Student: The target is deoxyuridine 5'-triphosphate nucleotidohydrolase, and the site mixes basic, acidic and hydrophobic side chains. How does an antibody cover such a surface when burying a charge means stripping away its water?

The target sequence: MGSNIPSLQVKKLVDTARAPTRGSAFAAGYDIYSAKETVIPAKGKALVDTGIAIAVPEGTYGRVAPRSGLASKHFIDTGAGVIDADYRGEVKVLLFNFSDVDFTINEGDRIAQLVLERIYTPEVEVVEELAESVRGAGGFGSTGN

The starting antibody Fv: VH: QVQLQHSGGGLEQPGGSLRISCAASGFTVSNYFMSWVRQAPGKGLQWVSTITTSGGITHYADSVRGRFTVSRDTSKNMVYLQMNSLRVEDTALYYCVKEHLTPDFWGQGTLVTVSS VL: DIQMTQSPATLSVSPGETVTLSCRASQSVGNDFAWYRHKAGQAPMILVSGGSSRASGAPARFSGSGYGTEFTLTITSLQSEDFAVYYCLQHYTFPYTFGQGTKVEVK

Folding the sequences together gives this model.
């Protein structure tokens, strides 16, 4: 029973890599770290090396989510943040800089968080009709009917 | 090598004005948030003001808003705190602080004394 | 404003002891949180950034833990220079706020 949740396996690919860390037992995500200095140009983007490869547990995927302080204070946001369970390449973090000044990521900076999320991946079935629901097509605050 | 050199401290009377300065070397001030933090005698640390990287947006503690102005001169790599309408409770050691993701480097401070 | 409450206010301990300091935020600050040591006559020194990352140049005996609202600083094998005042800081949102400080003094 205690081994029913596989560990997050991590391989360091370079000496400057740091393993992902959680700040507390209840943190939703793991801090992920830059392996080297990277400048994100004003109004531009950069792909930041983490120097790690991971094995995301089966039945989950890894979501690369923004650090709130980077987003709210420095206008840095993440893009393209899905890591499939069978991906074994280096984890790289795409960062956009919406500000008018360059932003320097230093080696060892926390640049994003990794969230492991359980997913269900059923077969896709194309149908001509969908079953009725209480909400139906009423979305946006309606109760259906 | 990162350095923050303080200047401009001293004695002033209530209602007076004073400008304190922080000269940076080893980094460009406009690439980092720069803050002023003070410590009044026998008290803890108190954040005073920050100037941001983008747009030079400024923020102030309520106790100084409307009286203090933080600014920078990128060509001289300087940060300033203009202190107007000084009060006795503004007496403190004032630190200039560099922030890279975290406020992580502090100058040695400059003393501002406000007394009649 | 986010209030940062440190405990204890004062800690009387002997050199070589292991101590744990606490800081509580009135609302979540994520990991936009730091610990500082402030020795009289010196500038504050950062010890921990991000709630749990030991700062470059900070002695290995310092470790931080926490996320959101509850943070701790642990000092193993307290040295003479560790008798000082310790401050926590949230820098998640303006106004930035420090805790009131924990004074660590010799027993």
């Amino acid at each position: 029973m205690g081994s029913n949740i596989p560990s997050l396996q991590v391989k360091k690919l370079v000496d400057t890599a740091r393993a992902p860390t959680r700040g507390s037992a209840f943190a939703a995500g793991y801090d992920i770290y830059s392996a080297k200095e990277t400048v994100i140009p004003a109004k531009g983007k950069a792909l930041v090396d983490t120097g790690i490869a991971i094995a995301v547990p089966e039945g989950t995927y890894g979501r690369v989510a923004p650090r709130s302080g980077l987003a709210s204070k420095h206008f840095i946001d993440t893009g393209a943040g899905v890591i499939d369970a069978d991906y074994r390449g280096e984890v790289k973090v795409l960062l956009f800089n919406f500000s008018d000044v360059d932003f320097t990521i230093n080696e060892g900076d926390r640049i994003a968080q990794l969230v492991l999320e359980r997913i269900y991946t059923p077969e896709v079935e194309v149908v001509e009709e969908l079953a009725e629901s209480v909400r139906g097509a009423g979305g946006f605050g309606s109760t259906g009917n | 090598q990162v350095q923050l050199q303080h200047s401009g401290g001293g004695l002033e009377q209530p209602g007076g004005s004073l400008r304190i300065s922080c000269a940076a070397s080893g980094f460009t001030v406009s690439n980092y948030f720069m803050s002023w933090v003070r410590q009044a005698p026998g008290k803890g640390l108190q954040w005073v003001s920050t100037i941001t990287t983008s747009g030079g947006i400024t923020h102030y503690a309520d106790s100084v808003r409307g009286r203090f102005t933080v600014s920078r001169d990128t060509s001289k790599n300087m940060v300033y705190l203009q202190m107007n309408s000084l009060r006795v409770e503004d007496t403190a050691l004032y630190y200039c602080v560099k922030e890279h993701l975290t406020p992580d480097f502090w100058g040695q401070g400059t003393l501002v004394t406000v007394s009649s | 404003d986010i209030q940062m409450t440190q405990s204890p206010a004062t800690l009387s301990v002997s050199p070589g002891e292991t101590v744990t300091l606490s800081c509580r935020a009135s609302q979540s600050v994520g990991n936009d949180f730091a610990w500082y040591r402030h020795k009289a006559g010196q500038a504050p020194m950062i010890l921990v950034s991000g709630g749990s990352s030991r700062a470059s140049g900070a002695p290995a005996r310092f470790s931080g833990s926490g996320y959101g609202t509850e943070f701790t600083l642990t000092i193993t094998s307290l040295q003479s220079e560790d008798f000082a005042v310790y401050y926590c800081l949230q820098h998640y949102t303006f106004p930035y706020t420090f805790g009131q400080g924990t004074k660590v003094e010799v027993k």

Tutor: That depends on the partners each side chain finds. Every structure and binding outcome here is computed, not measured. Numbering is sequential along each chain; HC and LC mark the binder's heavy and light chains, and all other residues are the target's.

At the start, target Lys73 forms a salt bridge with HC Glu99 and hydrogen bonds with LC Tyr96 and the LC His91 backbone. The best design so far, initially this one, is the parent sequence for each trial.

Student: Take LC Gly51 to Ala, LC Ala55 to Leu and LC Tyr96 to Leu. Only the tyrosine has a steady contact, with target Lys73. Tell me if this compromises predicted binding.

Tutor: Yes, predicted binding is severely compromised, and no reliable pose emerges. Leucine cannot hydrogen-bond to the lysine, a plausible cause, though the other changes may contribute.

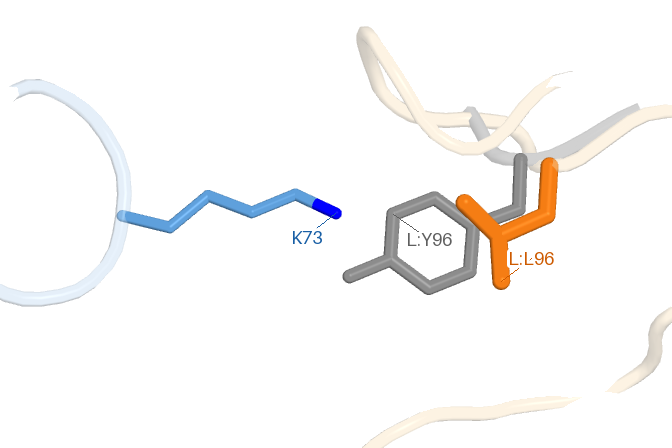
LC Tyr96 to Leu beside target Lys73, with the old side chain gray, the new one orange and target residues blue. Dashes in these pictures mark polar contacts in a single prediction; only those that persist from model to model count as bonds in the text.

Student: Is it favourable to change HC His100 to Gln, HC Leu101 to His and LC Ser49 to Gln? The original histidine hydrogen-bonds to target Asn106 and Asp109, the leucine rests against Leu70 and Asp109, and the serine grazes Arg110.

Tutor: No, it is predicted to be very unfavourable. The binder's placement becomes uncertain, perhaps because neighbouring polar and hydrophobic contacts in CDR-H3 are disturbed together.

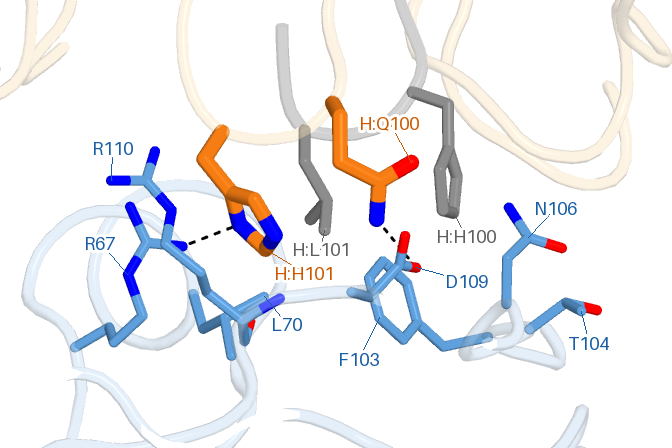
HC His100 to Gln and HC Leu101 to His near target Leu70, Asn106 and Asp109.

Student: Do LC Gly50 to Glu and LC Ser53 to Leu make a weaker predicted binder? Both CDR-L2 residues skim target Arg110, the serine also Arg18 and Tyr33.

Tutor: No, a stronger one is predicted, and it becomes the parent sequence. LC Glu50 forms a salt bridge with target Arg67 and a backbone hydrogen bond to Arg110. LC Leu53 lies against target Tyr33 and Arg110, and LC Ser52 gains a hydrogen bond to Arg110. Charge pairing and added packing may both help.

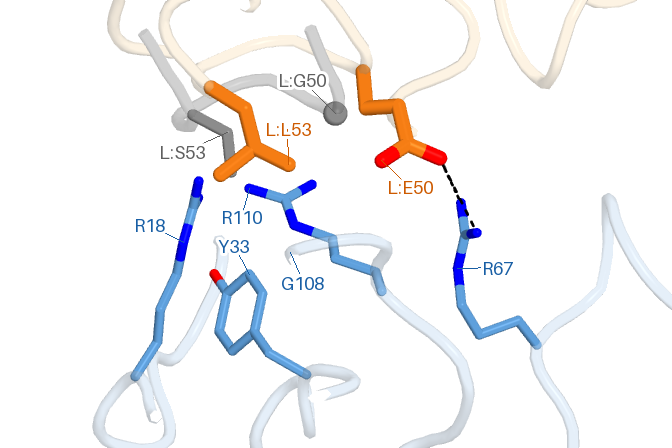
LC Gly50 to Glu and LC Ser53 to Leu near target Tyr33, Arg67 and Arg110.

Student: Do HC Phe33 to Tyr and LC Asp32 to Glu leave modelled affinity intact? The phenylalanine leans on target Lys73 and His74; the aspartate has no steady contact.

Tutor: Modelled affinity actually increases, and both changes join the parent sequence. The tyrosine keeps the ring contacts and hydrogen-bonds to the Lys73 backbone, while the glutamate forms a salt bridge with that lysine. Its extra methylene probably supplies the reach.

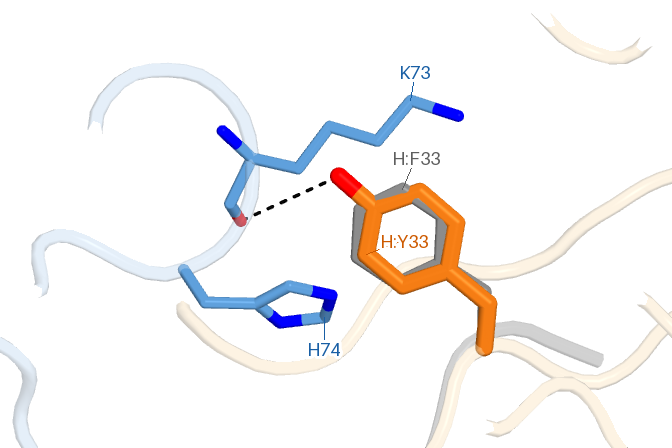
HC Phe33 to Tyr beside target Lys73 and His74.

Student: Tell me if HC Thr53 to Ala, LC Glu50 to Gly and LC Leu53 to Ser compromise predicted binding. The threonine brushes target Lys73, His74 and Val101; the others hold target Arg67, Arg110 and Tyr33.

Tutor: Yes, predicted binding suffers greatly, with no dependable pose. Undoing the CDR-L2 salt bridge and packing is the likely reason, although the alanine's effect cannot be separated.

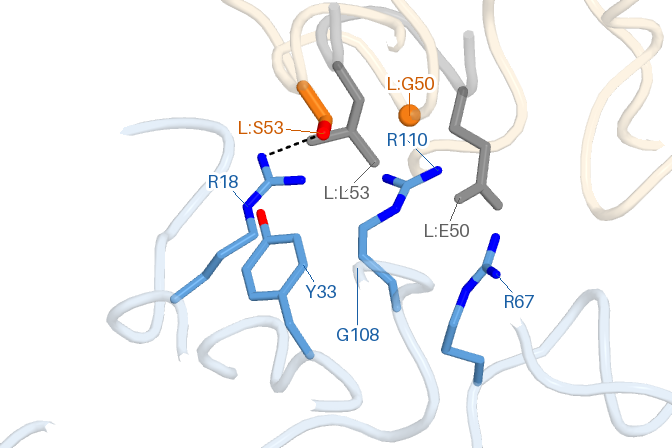
LC Glu50 to Gly and LC Leu53 to Ser near target Tyr33, Arg67 and Arg110.

Student: Could you say whether LC Glu50 to Trp with LC Tyr96 to Gln is favourable? The glutamate engages target Arg67 and Arg110, the tyrosine Lys73.

Tutor: No, the prediction is strongly unfavourable, and the binder cannot be placed reliably. Tryptophan offers the arginine no opposite charge, and glutamine may not reach the lysine.

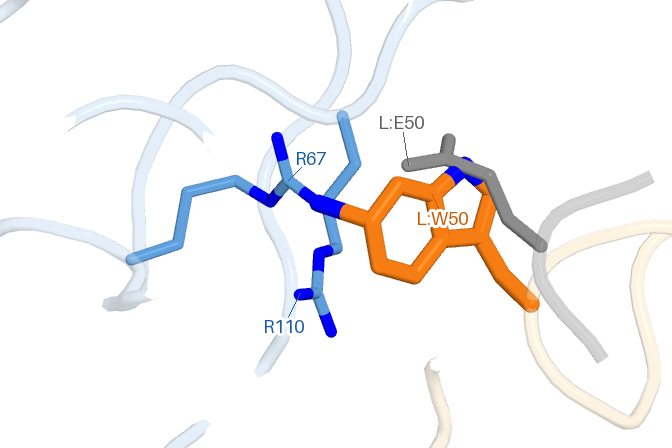
LC Glu50 to Trp beside target Arg67 and Arg110.

Student: Do HC Asn31 to Met, HC Ser54 to Val and LC Glu50 to Tyr weaken computed binding? The asparagine grazes target Val101 and Asp102, the serine hydrogen-bonds to Asp100, and the glutamate pairs with Arg67.

Tutor: Yes, computed binding is far weaker. Methionine meets Asp102, valine Phe75 and tyrosine Arg110, but that hydrogen bond and salt bridge disappear, as does the bridge from LC Glu32 to target Lys73. Packing seems a poor substitute for these polar pairings.

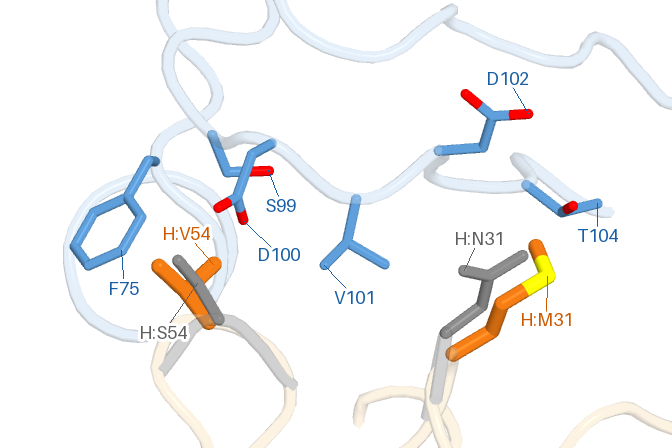
HC Asn31 to Met and HC Ser54 to Val near target Phe75, Asp100 and Asp102.

Student: Do HC Tyr33 to Leu and HC Thr53 to Ser leave predicted affinity intact? The tyrosine holds target Lys73 and His74; the threonine skims those and Val101.

Tutor: No, predicted affinity drops. Both new residues make only faint contact, and the tyrosine's hydrogen bond is gone. HC His100 gains hydrogen bonds to target His74 and Thr104 but loses packing against Asn106. The missing ring and hydroxyl probably matter most.

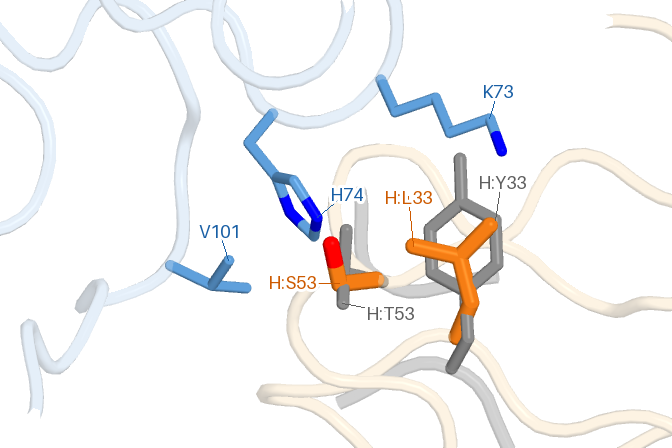
HC Tyr33 to Leu and HC Thr53 to Ser near target Lys73, His74 and Val101.

Student: Are HC Tyr32 to Leu, HC Ser54 to Gly and HC Leu101 to Asn favourable together? The old residues respectively brush target Thr104, hydrogen-bond to Asp100 and rest on Asp109.

Tutor: No, they are predicted to be highly unfavourable. The asparagine hydrogen-bonds to Asp109, but HC His100 loses its own bond there, and glycine gives up the one to Asp100. Contacts gained with target His74, Val101 and Thr104 apparently cannot compensate.

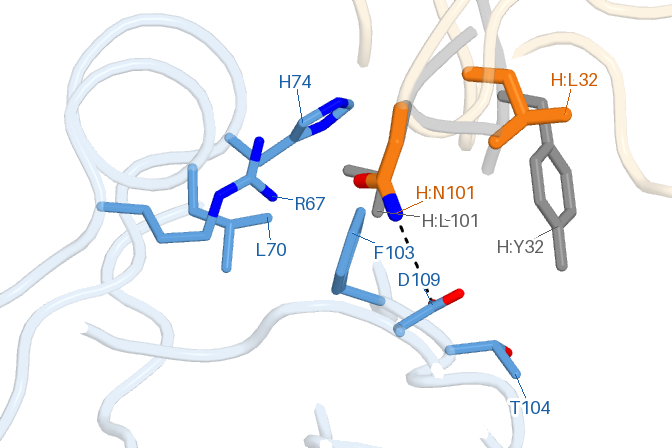
HC Tyr32 to Leu and HC Leu101 to Asn near target Leu70, Thr104 and Asp109.

Student: Do HC Tyr32 to Phe and HC Tyr33 to Val make a weaker modelled binder? The first tyrosine grazes target Thr104; the second grips Lys73 and His74.

Tutor: Yes, modelled binding is much weaker. Phenylalanine finds no steady partner, valine scarcely reaches His74, and HC His100 lets go of target Asn106. Like leucine, valine seems unable to replace the ring of HC Tyr33.

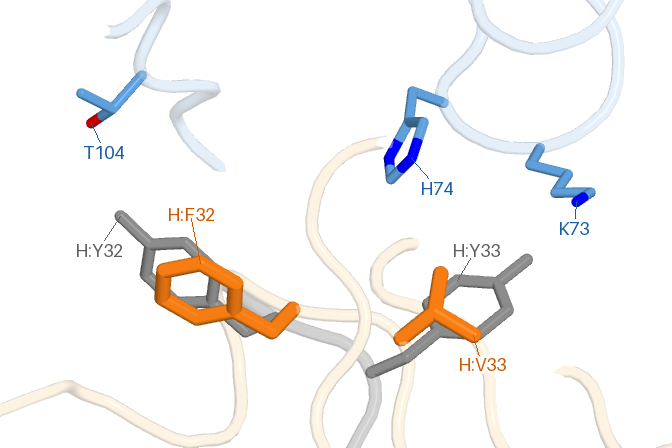
HC Tyr32 to Phe and HC Tyr33 to Val near target Lys73, His74 and Thr104.

Student: Does predicted affinity stay intact with HC Gly55 to His, HC His100 to Leu and LC Glu32 to Tyr? The glycine skims target Asp100, the histidine engages Phe103, Asn106 and Asp109, and the glutamate pairs with Lys73.

Tutor: No, predicted affinity drops sharply, leaving no trustworthy pose. Removing polar partners from separate parts of the site could explain it.

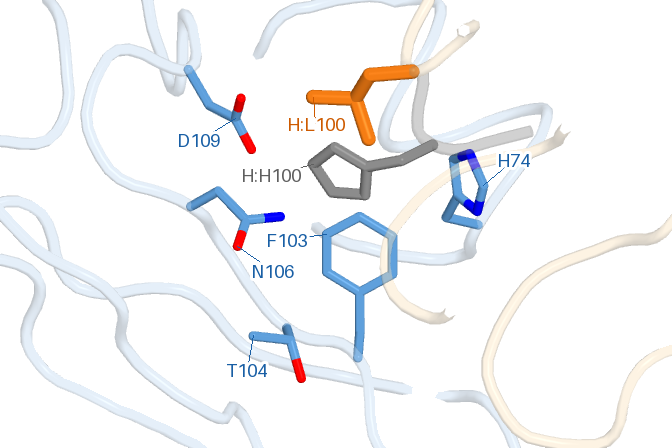
HC His100 to Leu near target Phe103, Asn106 and Asp109.

Student: Tell me if HC Asn31 to Lys, HC Leu101 to Asn and LC Leu53 to Asp compromise computed binding. The asparagine brushes target Val101 and Asp102, HC Leu101 meets target Asp109, and LC Leu53 covers target Tyr33 and Arg110.

Tutor: Yes, computed binding is badly compromised, and the pose is unresolved. Making both leucines polar probably sacrifices useful packing, even with an arginine nearby for the aspartate.

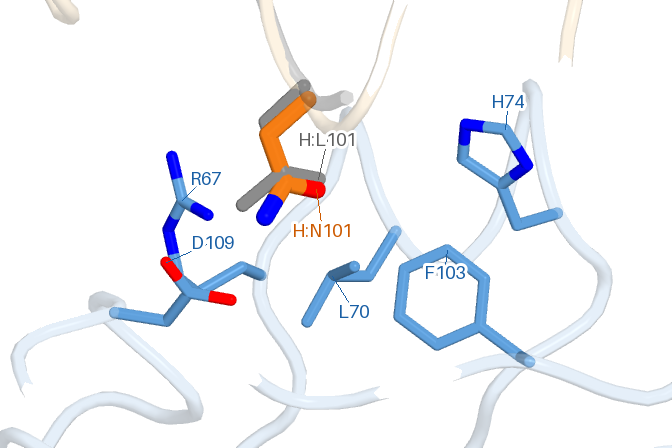
HC Leu101 to Asn near target Leu70, Phe103 and Asp109, with the variant laid onto the earlier design's pose.

Student: Could you say whether HC Asn31 to Gln, HC Leu101 to Ile and LC Asn31 to Asp are favourable? The old residues respectively graze target Val101 and Asp102, rest on Asp109, and skim Arg67 and Arg110.

Tutor: Yes, they are predicted to be favourable, and all enter the parent sequence. Isoleucine nestles against target Leu70, Phe103 and Asp109, while glutamine makes only light contact. LC Asp31 forms salt bridges with target Arg67 and Arg110, despite the like charge of target Asp31 nearby. LC Glu50 replaces LC Leu53 in packing against target Arg110. Better shape fit and charge pairing could each contribute.

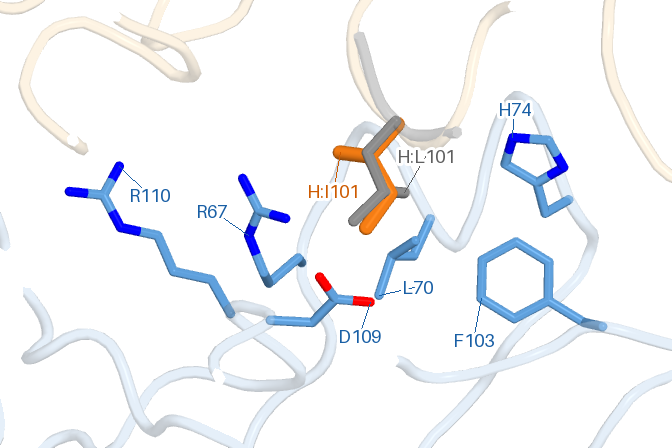
HC Leu101 to Ile near target Leu70, Phe103 and Asp109.

Student: Do HC Ser30 to Thr and HC Ile101 to Val weaken predicted binding? The serine brushes target Val101; the isoleucine contacts Leu70, Phe103 and Asp109.

Tutor: Yes, predicted binding is weaker. Threonine behaves much like serine, but valine only grazes target Arg67, Leu70 and Phe103. One carbon smaller than isoleucine, it probably underfills the space.

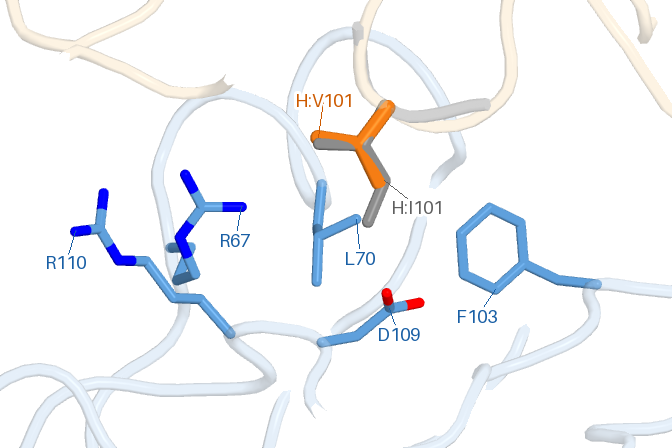
HC Ile101 to Val near target Leu70, Phe103 and Asp109.

Student: Do HC Gln31 to His and HC His100 to Leu leave modelled affinity intact? The glutamine skims target Asp102 and Thr104; the original histidine hydrogen-bonds to Asn106 and Asp109.

Tutor: No, modelled affinity falls steeply. The pose shifts, with the new histidine against target Val101 and the leucine against His74 and Phe103. Other contacts form, but HC Tyr33 loses its hydrogen bond to target Lys73. The polar bonds of HC His100 may help position the whole binder.

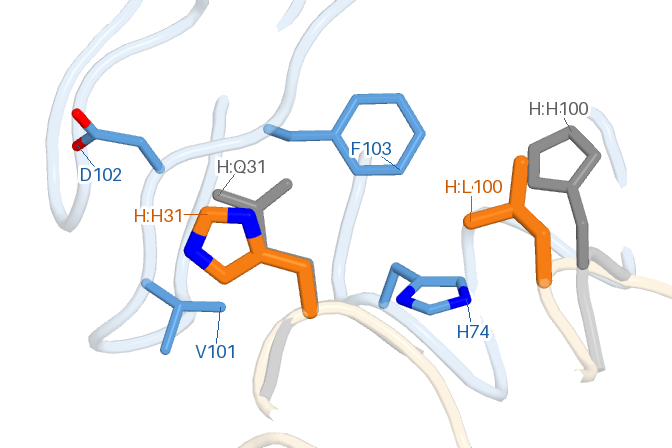
HC Gln31 to His and HC His100 to Leu near target His74, Val101 and Phe103, with the old binder laid onto the new pose.

Student: Tell me if HC Ser54 to Arg and LC Tyr96 to Arg compromise predicted binding. The serine touches target Phe75 and hydrogen-bonds to Asp100; the tyrosine bonds to Lys73.

Tutor: Yes, predicted binding is heavily compromised. HC Arg54 still touches target Phe75 but loses the Asp100 bond. LC Arg96 puts positive charge beside target Lys73, which loses its salt bridge with HC Glu99 and packing with HC Tyr33. Repulsion is a likely contributor.

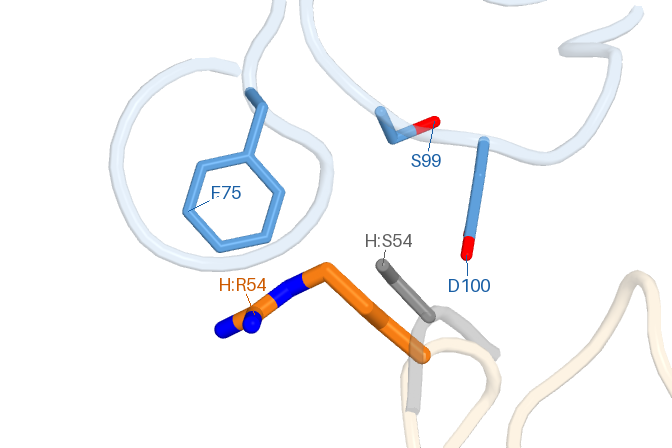
HC Ser54 to Arg near target Phe75, Ser99 and Asp100.

Student: Which design comes out best overall?

Tutor: The one carrying HC Gln31, HC Tyr33, HC Ile101, LC Asp31, LC Glu32, LC Glu50 and LC Leu53. Its interface is confidently modelled, and it is predicted to bind far better than the start.

Its sequence: VH: QVQLQHSGGGLEQPGGSLRISCAASGFTVSQYYMSWVRQAPGKGLQWVSTITTSGGITHYADSVRGRFTVSRDTSKNMVYLQMNSLRVEDTALYYCVKEHITPDFWGQGTLVTVSS VL: DIQMTQSPATLSVSPGETVTLSCRASQSVGDEFAWYRHKAGQAPMILVSEGSLRASGAPARFSGSGYGTEFTLTITSLQSEDFAVYYCLQHYTFPYTFGQGTKVEVK

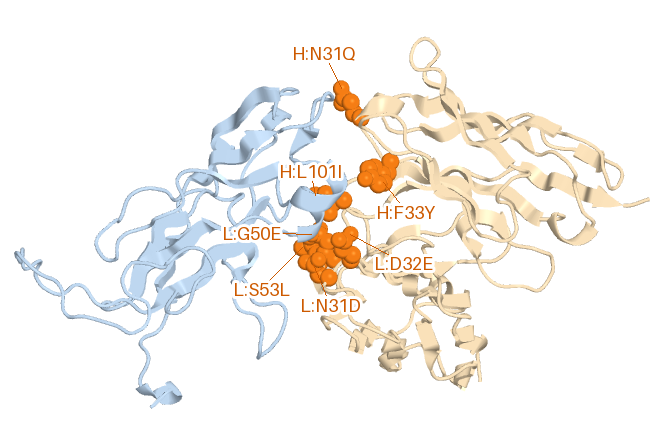
The whole final complex, with the target pale blue, the binder pale orange and side chains that differ from the start as orange spheres.

Student: So what does this target want from a binder?

Tutor: Every trial combines changes, so individual roles are inferred. The predictions favour acids facing its basic residues: HC Glu99 and LC Glu32 at target Lys73, and LC Asp31 and LC Glu50 at target Arg67 and Arg110. They also favour hydrogen-bonding aromatics, HC Tyr33 and LC Tyr96, around that lysine.

Elsewhere they favour polar partners, HC His100 for target Asn106 and Asp109 and HC Ser54 for target Asp100, with hydrophobic HC Ile101 filling the space by target Leu70 and Phe103. They disfavour trading those polar pairings for hydrophobic bulk, replacing HC Tyr33 with an aliphatic residue, making HC Ile101 smaller or polar, and placing positive charge beside target Lys73.